Residue Replacements in a Minibinder for RapZ

The target is the RNase adapter RapZ from Paracoccaceae, possibly a single domain of it.

Target sequence: MTQARGTTGGQGEATQRVVLVTGASGAGRTTAITALEDLGYEPIDNLPLSFVPRLLFGPPIVRPVALGIDVRNRDFSASNLIELIDRLTRDPTLALEVLYLDCQPDELVRRYRETRRRHPLSPTTEPAEGVALEIDMLAPIRARADVLIDSTGM

Starting minibinder: MRRYRDDFEGVPGYRVVPLDRDGDDQIEFRAISRRERRRNPRRVRRQLRRHLRRAVRRYGLRSYRFEIVLAALAIAYGVSIREVLRALREVLR

Predicted complex (target, then binder):
Amino acid sequence: MTQARGTTGGQGEATQRVVLVTGASGAGRTTAITALEDLGYEPIDNLPLSFVPRLLFGPPIVRPVALGIDVRNRDFSASNLIELIDRLTRDPTLALEVLYLDCQPDELVRRYRETRRRHPLSPTTEPAEGVALEIDMLAPIRARADVLIDSTGM
Amino acid sequence: MRRYRDDFEGVPGYRVVPLDRDGDDQIEFRAISRRERRRNPRRVRRQLRRHLRRAVRRYGLRSYRFEIVLAALAIAYGVSIREVLRALREVLR
Repeated sequence: MTQARGTTGGQGEATQRVVLVTGASGAGRTTAITALEDLGYEPIDNLPLSFVPRLLFGPPIVRPVALGIDVRNRDFSASNLIELIDRLTRDPTLALEVLYLDCQPDELVRRYRETRRRHPLSPTTEPAEGVALEIDMLAPIRARADVLIDSTGM
Repeated sequence: MRRYRDDFEGVPGYRVVPLDRDGDDQIEFRAISRRERRRNPRRVRRQLRRHLRRAVRRYGLRSYRFEIVLAALAIAYGVSIREVLRALREVLR
């Protein structure tokens, strides 16, 4: 393990770089994926959550991967994402970093109202309850992030 | 350095949040508002360069974390990766 100081335990044998881009829906996932793509990452941002192990533990991917996951992905559940993060963190063939897009709840509600999109967790077109539920659901995932970006001012 | 907070403290749009876990501190960036970017573009660019200098010192140019910090800075400062890389080249002169 030859690692720069402040990296994940200084493991030098990790072979596949993965950035997991997650966070509250509407907080800027696409912007973050695009920035990583401009740095040479292969973007994968519409994959069902249950397919991720098949991707990452299958044939090697040449480029570093920017993997977008939030409540809009098929098969998403907070418990499954937590389990995935913990599994990938333990795997010595992967160098995982978790990037969490944060945003103030009032700004998320405003964004949903402007676009007239229904929040995935809301039973109605009013987004406020869905936003609040999502933030509560994502708290353990936020706690696992290596990098947080508060996108409110975007 | 184990605490990124001291390296970046006082720089707008940046905050370090320590994690009580094995491994690295959690790093937080706050996006600078569109109003601030329009009002003070030279100050914002100077602050971006300051962030970049500190990030180079902290992580080095070749770490996986540094690349993610570049993306985070692009998002936080509302600029393209090309603009961040141009600023980085200026820092490294």

All structures described here, and all gains, losses and ties, are computed rather than measured.

Round 1 tests F29L+E67L, which underperforms the starting sequence in silico. On the binder's second strand, Leu29 keeps the backbone hydrogen bonds that Phe29 makes to target Leu148 and Asp150, but rests on Ile149 instead of Val147. On the binder's third helix, Leu67 cannot reproduce the salt bridge from Glu67 to target Arg17 or its hydrogen bond to Tyr41. Either replacement could be responsible.

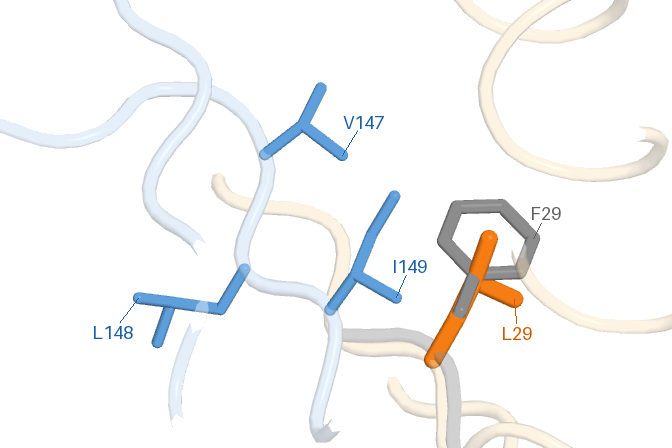
F29L beside target Val147, Leu148 and Ile149, with the old side chain gray, the new one orange and target residues blue. These views use one predicted model apiece and draw its polar contacts as dashes; the text counts only contacts that most of the models share.

In round 2, Y64E+E67Q ties with the parent sequence. Binder Gln67 gives up the salt bridge to target Arg17, while Glu64, one helical turn away, forms its own and takes over the hydrogen bond to Tyr41. Moving the charge may compensate for removing it. The pair is not retained.

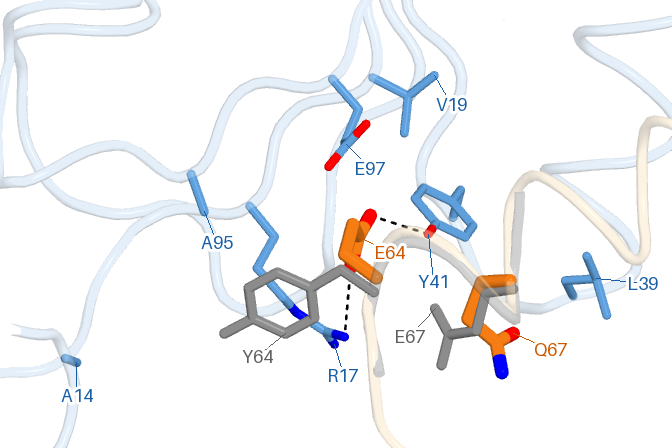
Y64E+E67Q around target Arg17, Tyr41 and Glu97.

R30M+R34Q gives a predicted loss in round 3. Binder Met30 still lies against target Asp150 but lacks the charge for a salt bridge. In the first helix, Gln34 loses the hydrogen bond from Arg34 to the backbone of target Met154. The cost cannot be divided between the two.

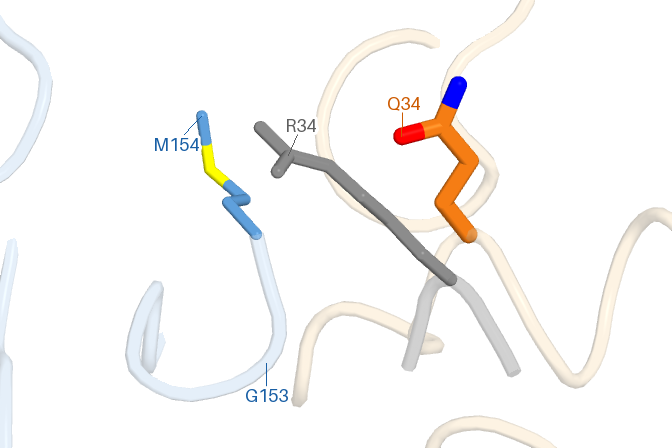
R34Q near target Gly153 and Met154.

Round 4, E28G, is neutral by the score. Binder Glu28 rests on target Leu148 but sits near the like charge of Asp150. Glycine removes the repulsion along with most of the packing, and these effects may cancel.

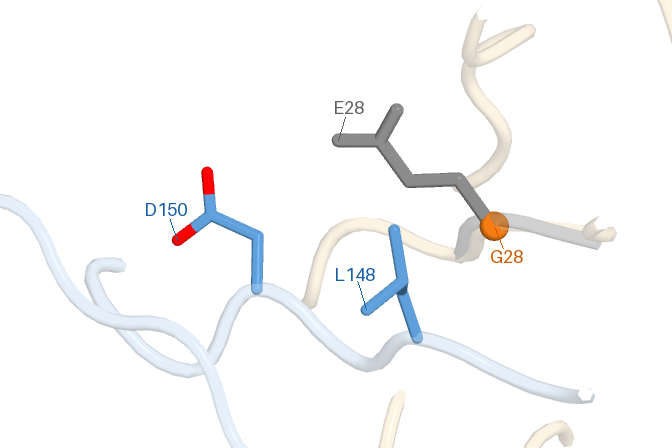
E28G beside target Leu148 and Asp150.

D24R, in round 5, is expected neither to help nor to hurt. This binder loop position goes from no stable contact to grazing target Thr89 and Asp146. Binder Arg21 gains a salt bridge to Asp146 while Arg30 loses its bridge to Asp150, possibly an even exchange.

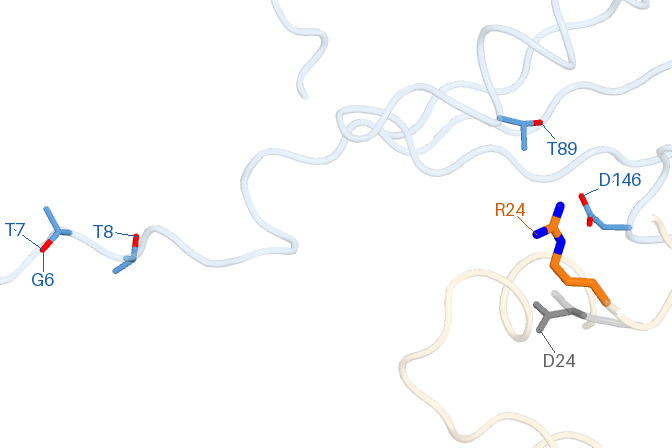
D24R with target Thr89 and Asp146.

Round 6 tries E28Y, with no predicted change. Binder Tyr28 keeps the contact with target Leu148 and replaces the repulsion from Asp150 with a hydrogen bond. The chemistry looks better, yet glutamate, glycine and tyrosine perform alike, suggesting that this side chain matters little.

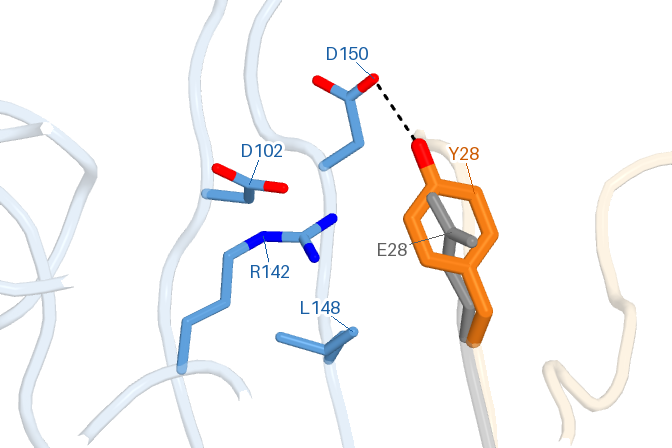
E28Y against target Leu148 and Asp150.

In round 7, R37I+E67Q is far inferior by the score. Binder Arg37, in the first helix, only brushes target Gly153, and isoleucine makes no lasting contact. Gln67 keeps the hydrogen bond to target Tyr41 but loses the bridge to Arg17, this time without Glu64 to supply another.

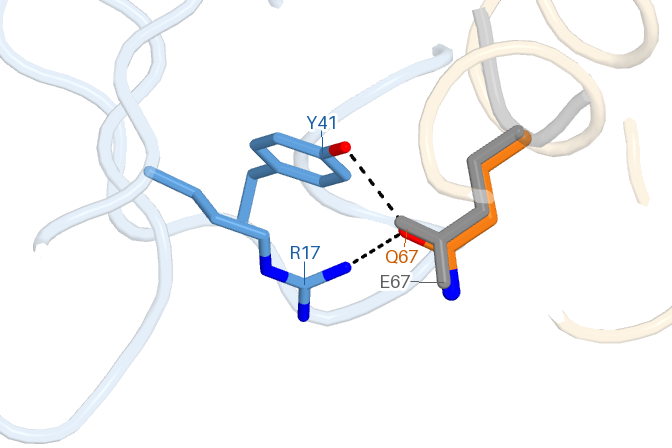
E67Q beside target Arg17 and Tyr41.

Round 8 makes the single replacement R37H, which is predicted to weaken binding sharply. Histidine loses only the faint contact with target Gly153, too little to explain the effect. Both replacements of binder Arg37 accompany large losses, so its length or charge may matter in ways the contacts do not reveal.

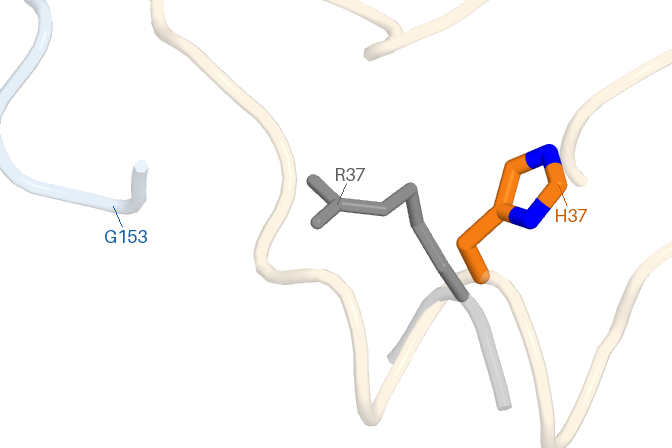
R37H near target Gly153.

A large predicted loss follows E28L+F29W in round 9. Binder Leu28 still rests on target Leu148. Trp29 preserves the backbone pairing but loses the contact of Phe29 with target Val147. Given the tolerance of position 28, the bulky indole is the likelier cause, although it is not tested alone.

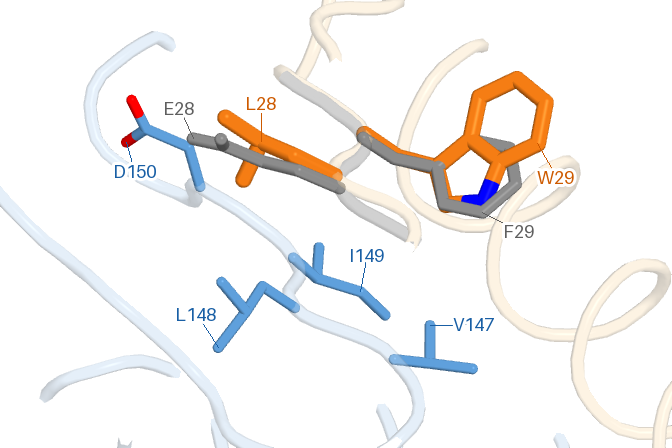
E28L+F29W along target Val147 to Asp150.

Round 10, E67L+A71F, underperforms severely in silico. No reliable bound arrangement emerges, so new contacts cannot be assigned. In the parent sequence, binder Ala71 sits against target Leu36, where a phenyl ring may not fit. Leu67 also removes the charge that pairs with target Arg17.

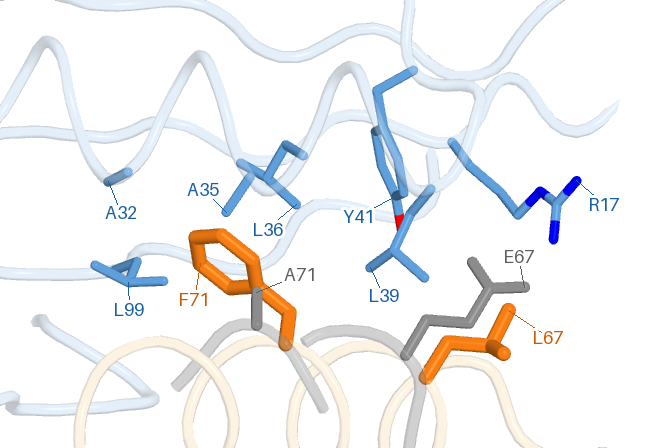
E67L+A71F with target Arg17, Leu36, Leu39 and Tyr41.

E67Y, in round 11, is expected to hurt. Binder Tyr67 makes only glancing contact with target Leu39 and Tyr41, and both polar interactions of Glu67 disappear. This single replacement suggests that a compact polar group suits the site beside target Arg17 and Tyr41 better than a ring does.

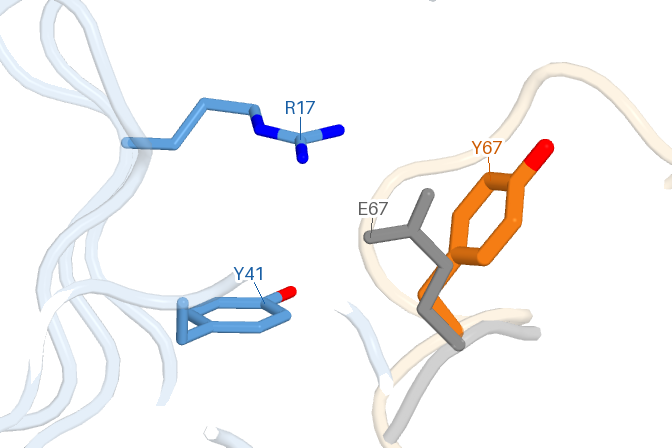
E67Y beside target Arg17 and Tyr41.

Round 12 introduces Y64L, which outperforms the parent sequence in silico. Binder Tyr64 lies against target Arg17 and Ala95. Leucine keeps both contacts and adds Val19, Tyr41, Leu96 and Glu97. The smaller, branched side chain probably settles more closely onto the target's sheet, burying nonpolar surface that includes the stems of charged residues. Y64L is carried forward.

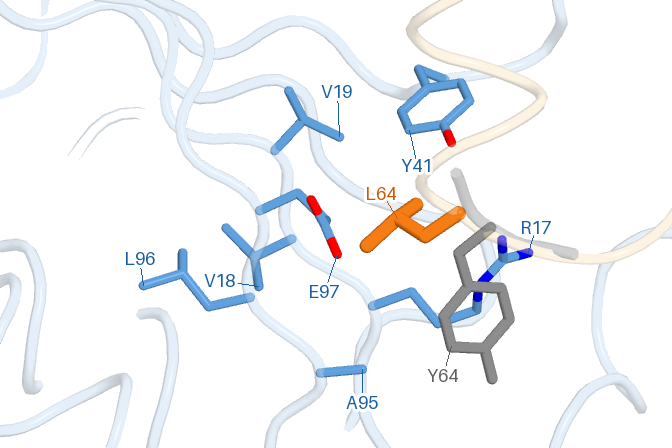
Y64L among target Arg17, Val19, Tyr41, Ala95, Leu96 and Glu97.

In round 13, Y14P+P18V is predicted to strengthen binding. Neither original residue holds a steady contact. Now binder Pro14, in a loop, lies against target Ser151, Gly153 and Met154, and binder Val18 meets Val147. The binder shifts, and its first strand takes the place of the second along the target's edge: binder Gln26 loses its contacts, while Arg15 gains backbone pairing and a salt bridge with target Asp150.

Proline lacks a backbone NH and suits strands poorly, so valine at position 18 may favor this pairing, while proline at 14 may stiffen the adjoining loop. Their contributions are not separated, and both join Y64L in the parent sequence.

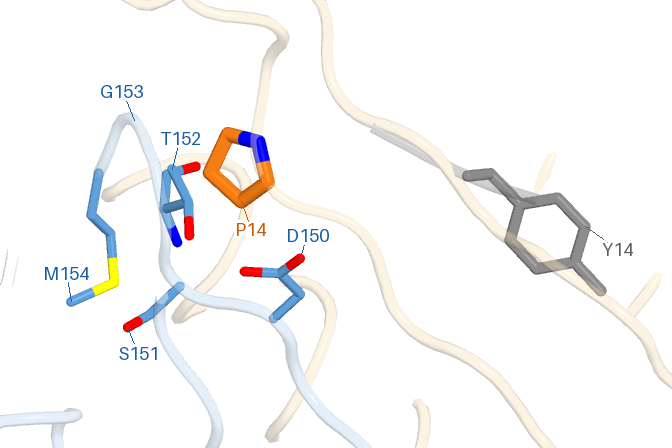
Y14P beside target Ser151, Gly153 and Met154, with the old binder laid onto the new pose.

Round 14, R34Y+I75V, performs on a par with the parent sequence. Binder Tyr34 exchanges a hydrogen bond to the backbone of target Met154 for packing on that residue. Val75, in the third helix, reaches the same target residues as Ile75: Thr31, Ala32, Ile149 and Met154. This largely nonpolar patch appears to accept either branched side chain. The pair is not kept.

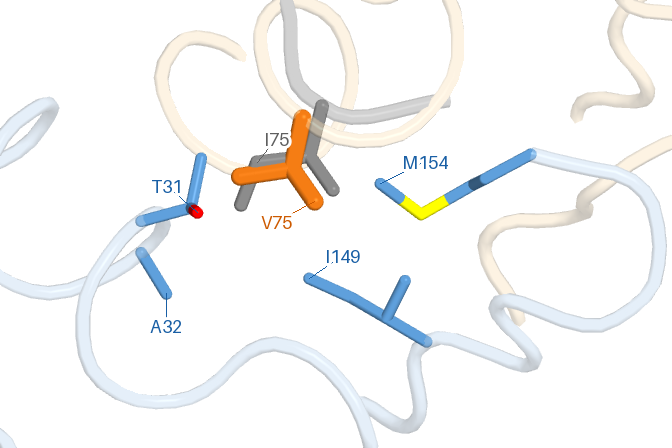
I75V among target Thr31, Ala32, Ile149 and Met154.

P14T+R21Y is inferior by the score in round 15. Binder Thr14 loses the contacts that proline makes, and Tyr21 loses both the salt bridge to target Asp146 and a hydrogen bond to the backbone of Arg144. The binder shifts again, with Arg15 leaving target Asp150 and Gln26 regaining its earlier contacts. The loop residues flanking the first strand thus seem to hold it in place, though either replacement could cause the shift.

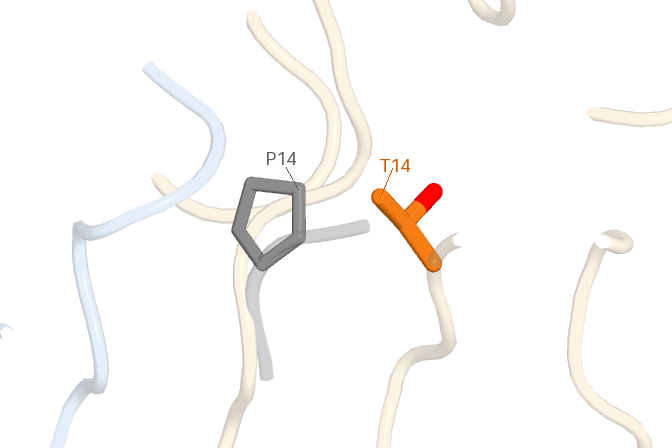
P14T, with the old binder laid onto the new pose.

Round 16 tests P12M, which is neutral in silico. Binder Pro12 skims target Gly153, and methionine merely skims Thr152 as well. A side chain this peripheral probably has little to contribute, and proline stays.

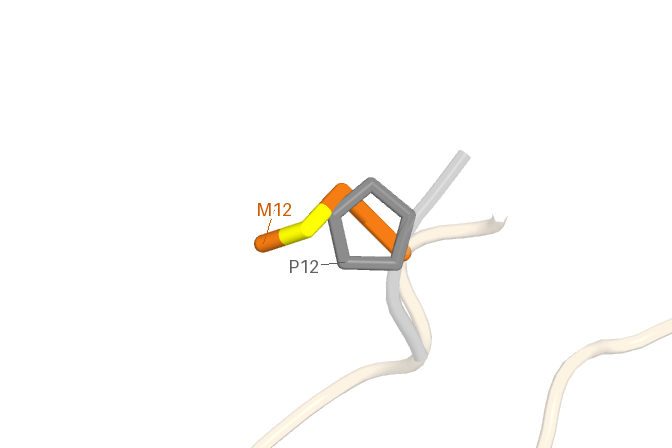
P12M, with no target residue close enough to be drawn.

In round 17, P14N+R65I gives a predicted loss. Binder Asn14 only grazes the loop that proline packs against, and neighboring Arg15 loses its salt bridge to target Asp150. Binder Ile65 still touches target Glu97 but forfeits the bridges that Arg65 makes to Glu97 and Asp146. Both replacements plausibly contribute.

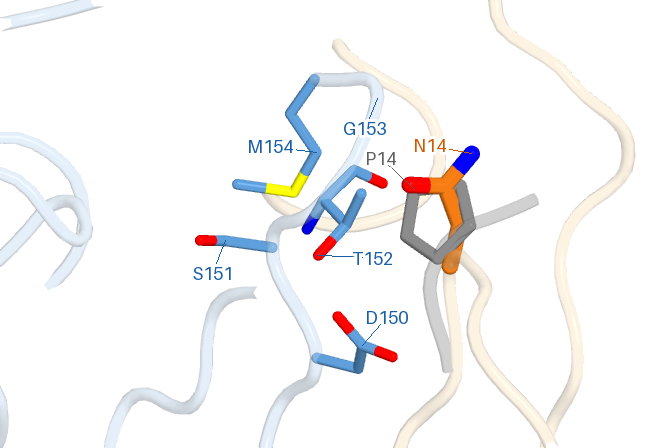
P14N beside target Asp150 to Met154.

The best design is therefore the one from round 13, Y14P+P18V+Y64L. It far outperforms the starting sequence in silico, and its interface is predicted with confidence.

Best sequence: MRRYRDDFEGVPGPRVVVLDRDGDDQIEFRAISRRERRRNPRRVRRQLRRHLRRAVRRYGLRSLRFEIVLAALAIAYGVSIREVLRALREVLR

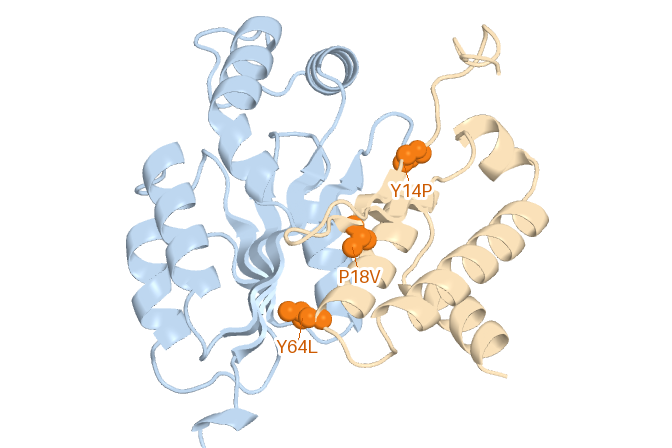
The final complex, with the target pale blue, the binder pale orange and side chains that differ from the start as orange spheres.

Against this target, the predictions favor a binder strand paired with the backbone of target Asp146, Leu148 and Asp150. Binder Arg15, Val17 and Leu19 supply that pairing, with strand-friendly Val18 on target Val147 and Pro14 against the following loop. Positive side chains at binder positions 15, 21 and 65 complement target Asp150, Asp146 and Glu97.

Beside the strand, the predictions favor a helix with compact nonpolar side chains. Binder Leu64 and Ile68 cover the target's sheet around Val19, Ala71 fits against Leu36, Ala72 meets Ile149, and isoleucine or valine serves at 75. Binder Leu70, Ile81 and Leu85 cover target Leu39. Position 67 appears to need a polar partner for target Tyr41, and binder Arg37, which in the best design hydrogen bonds to the backbone of target Gly153, is worth preserving.

The predictions argue against tyrosine at binder position 67 and histidine at 37. Less certainly, since these changes come in pairs, they also disfavor a large ring at 71, replacing Pro14, and removing the arginines that face the target's acidic residues.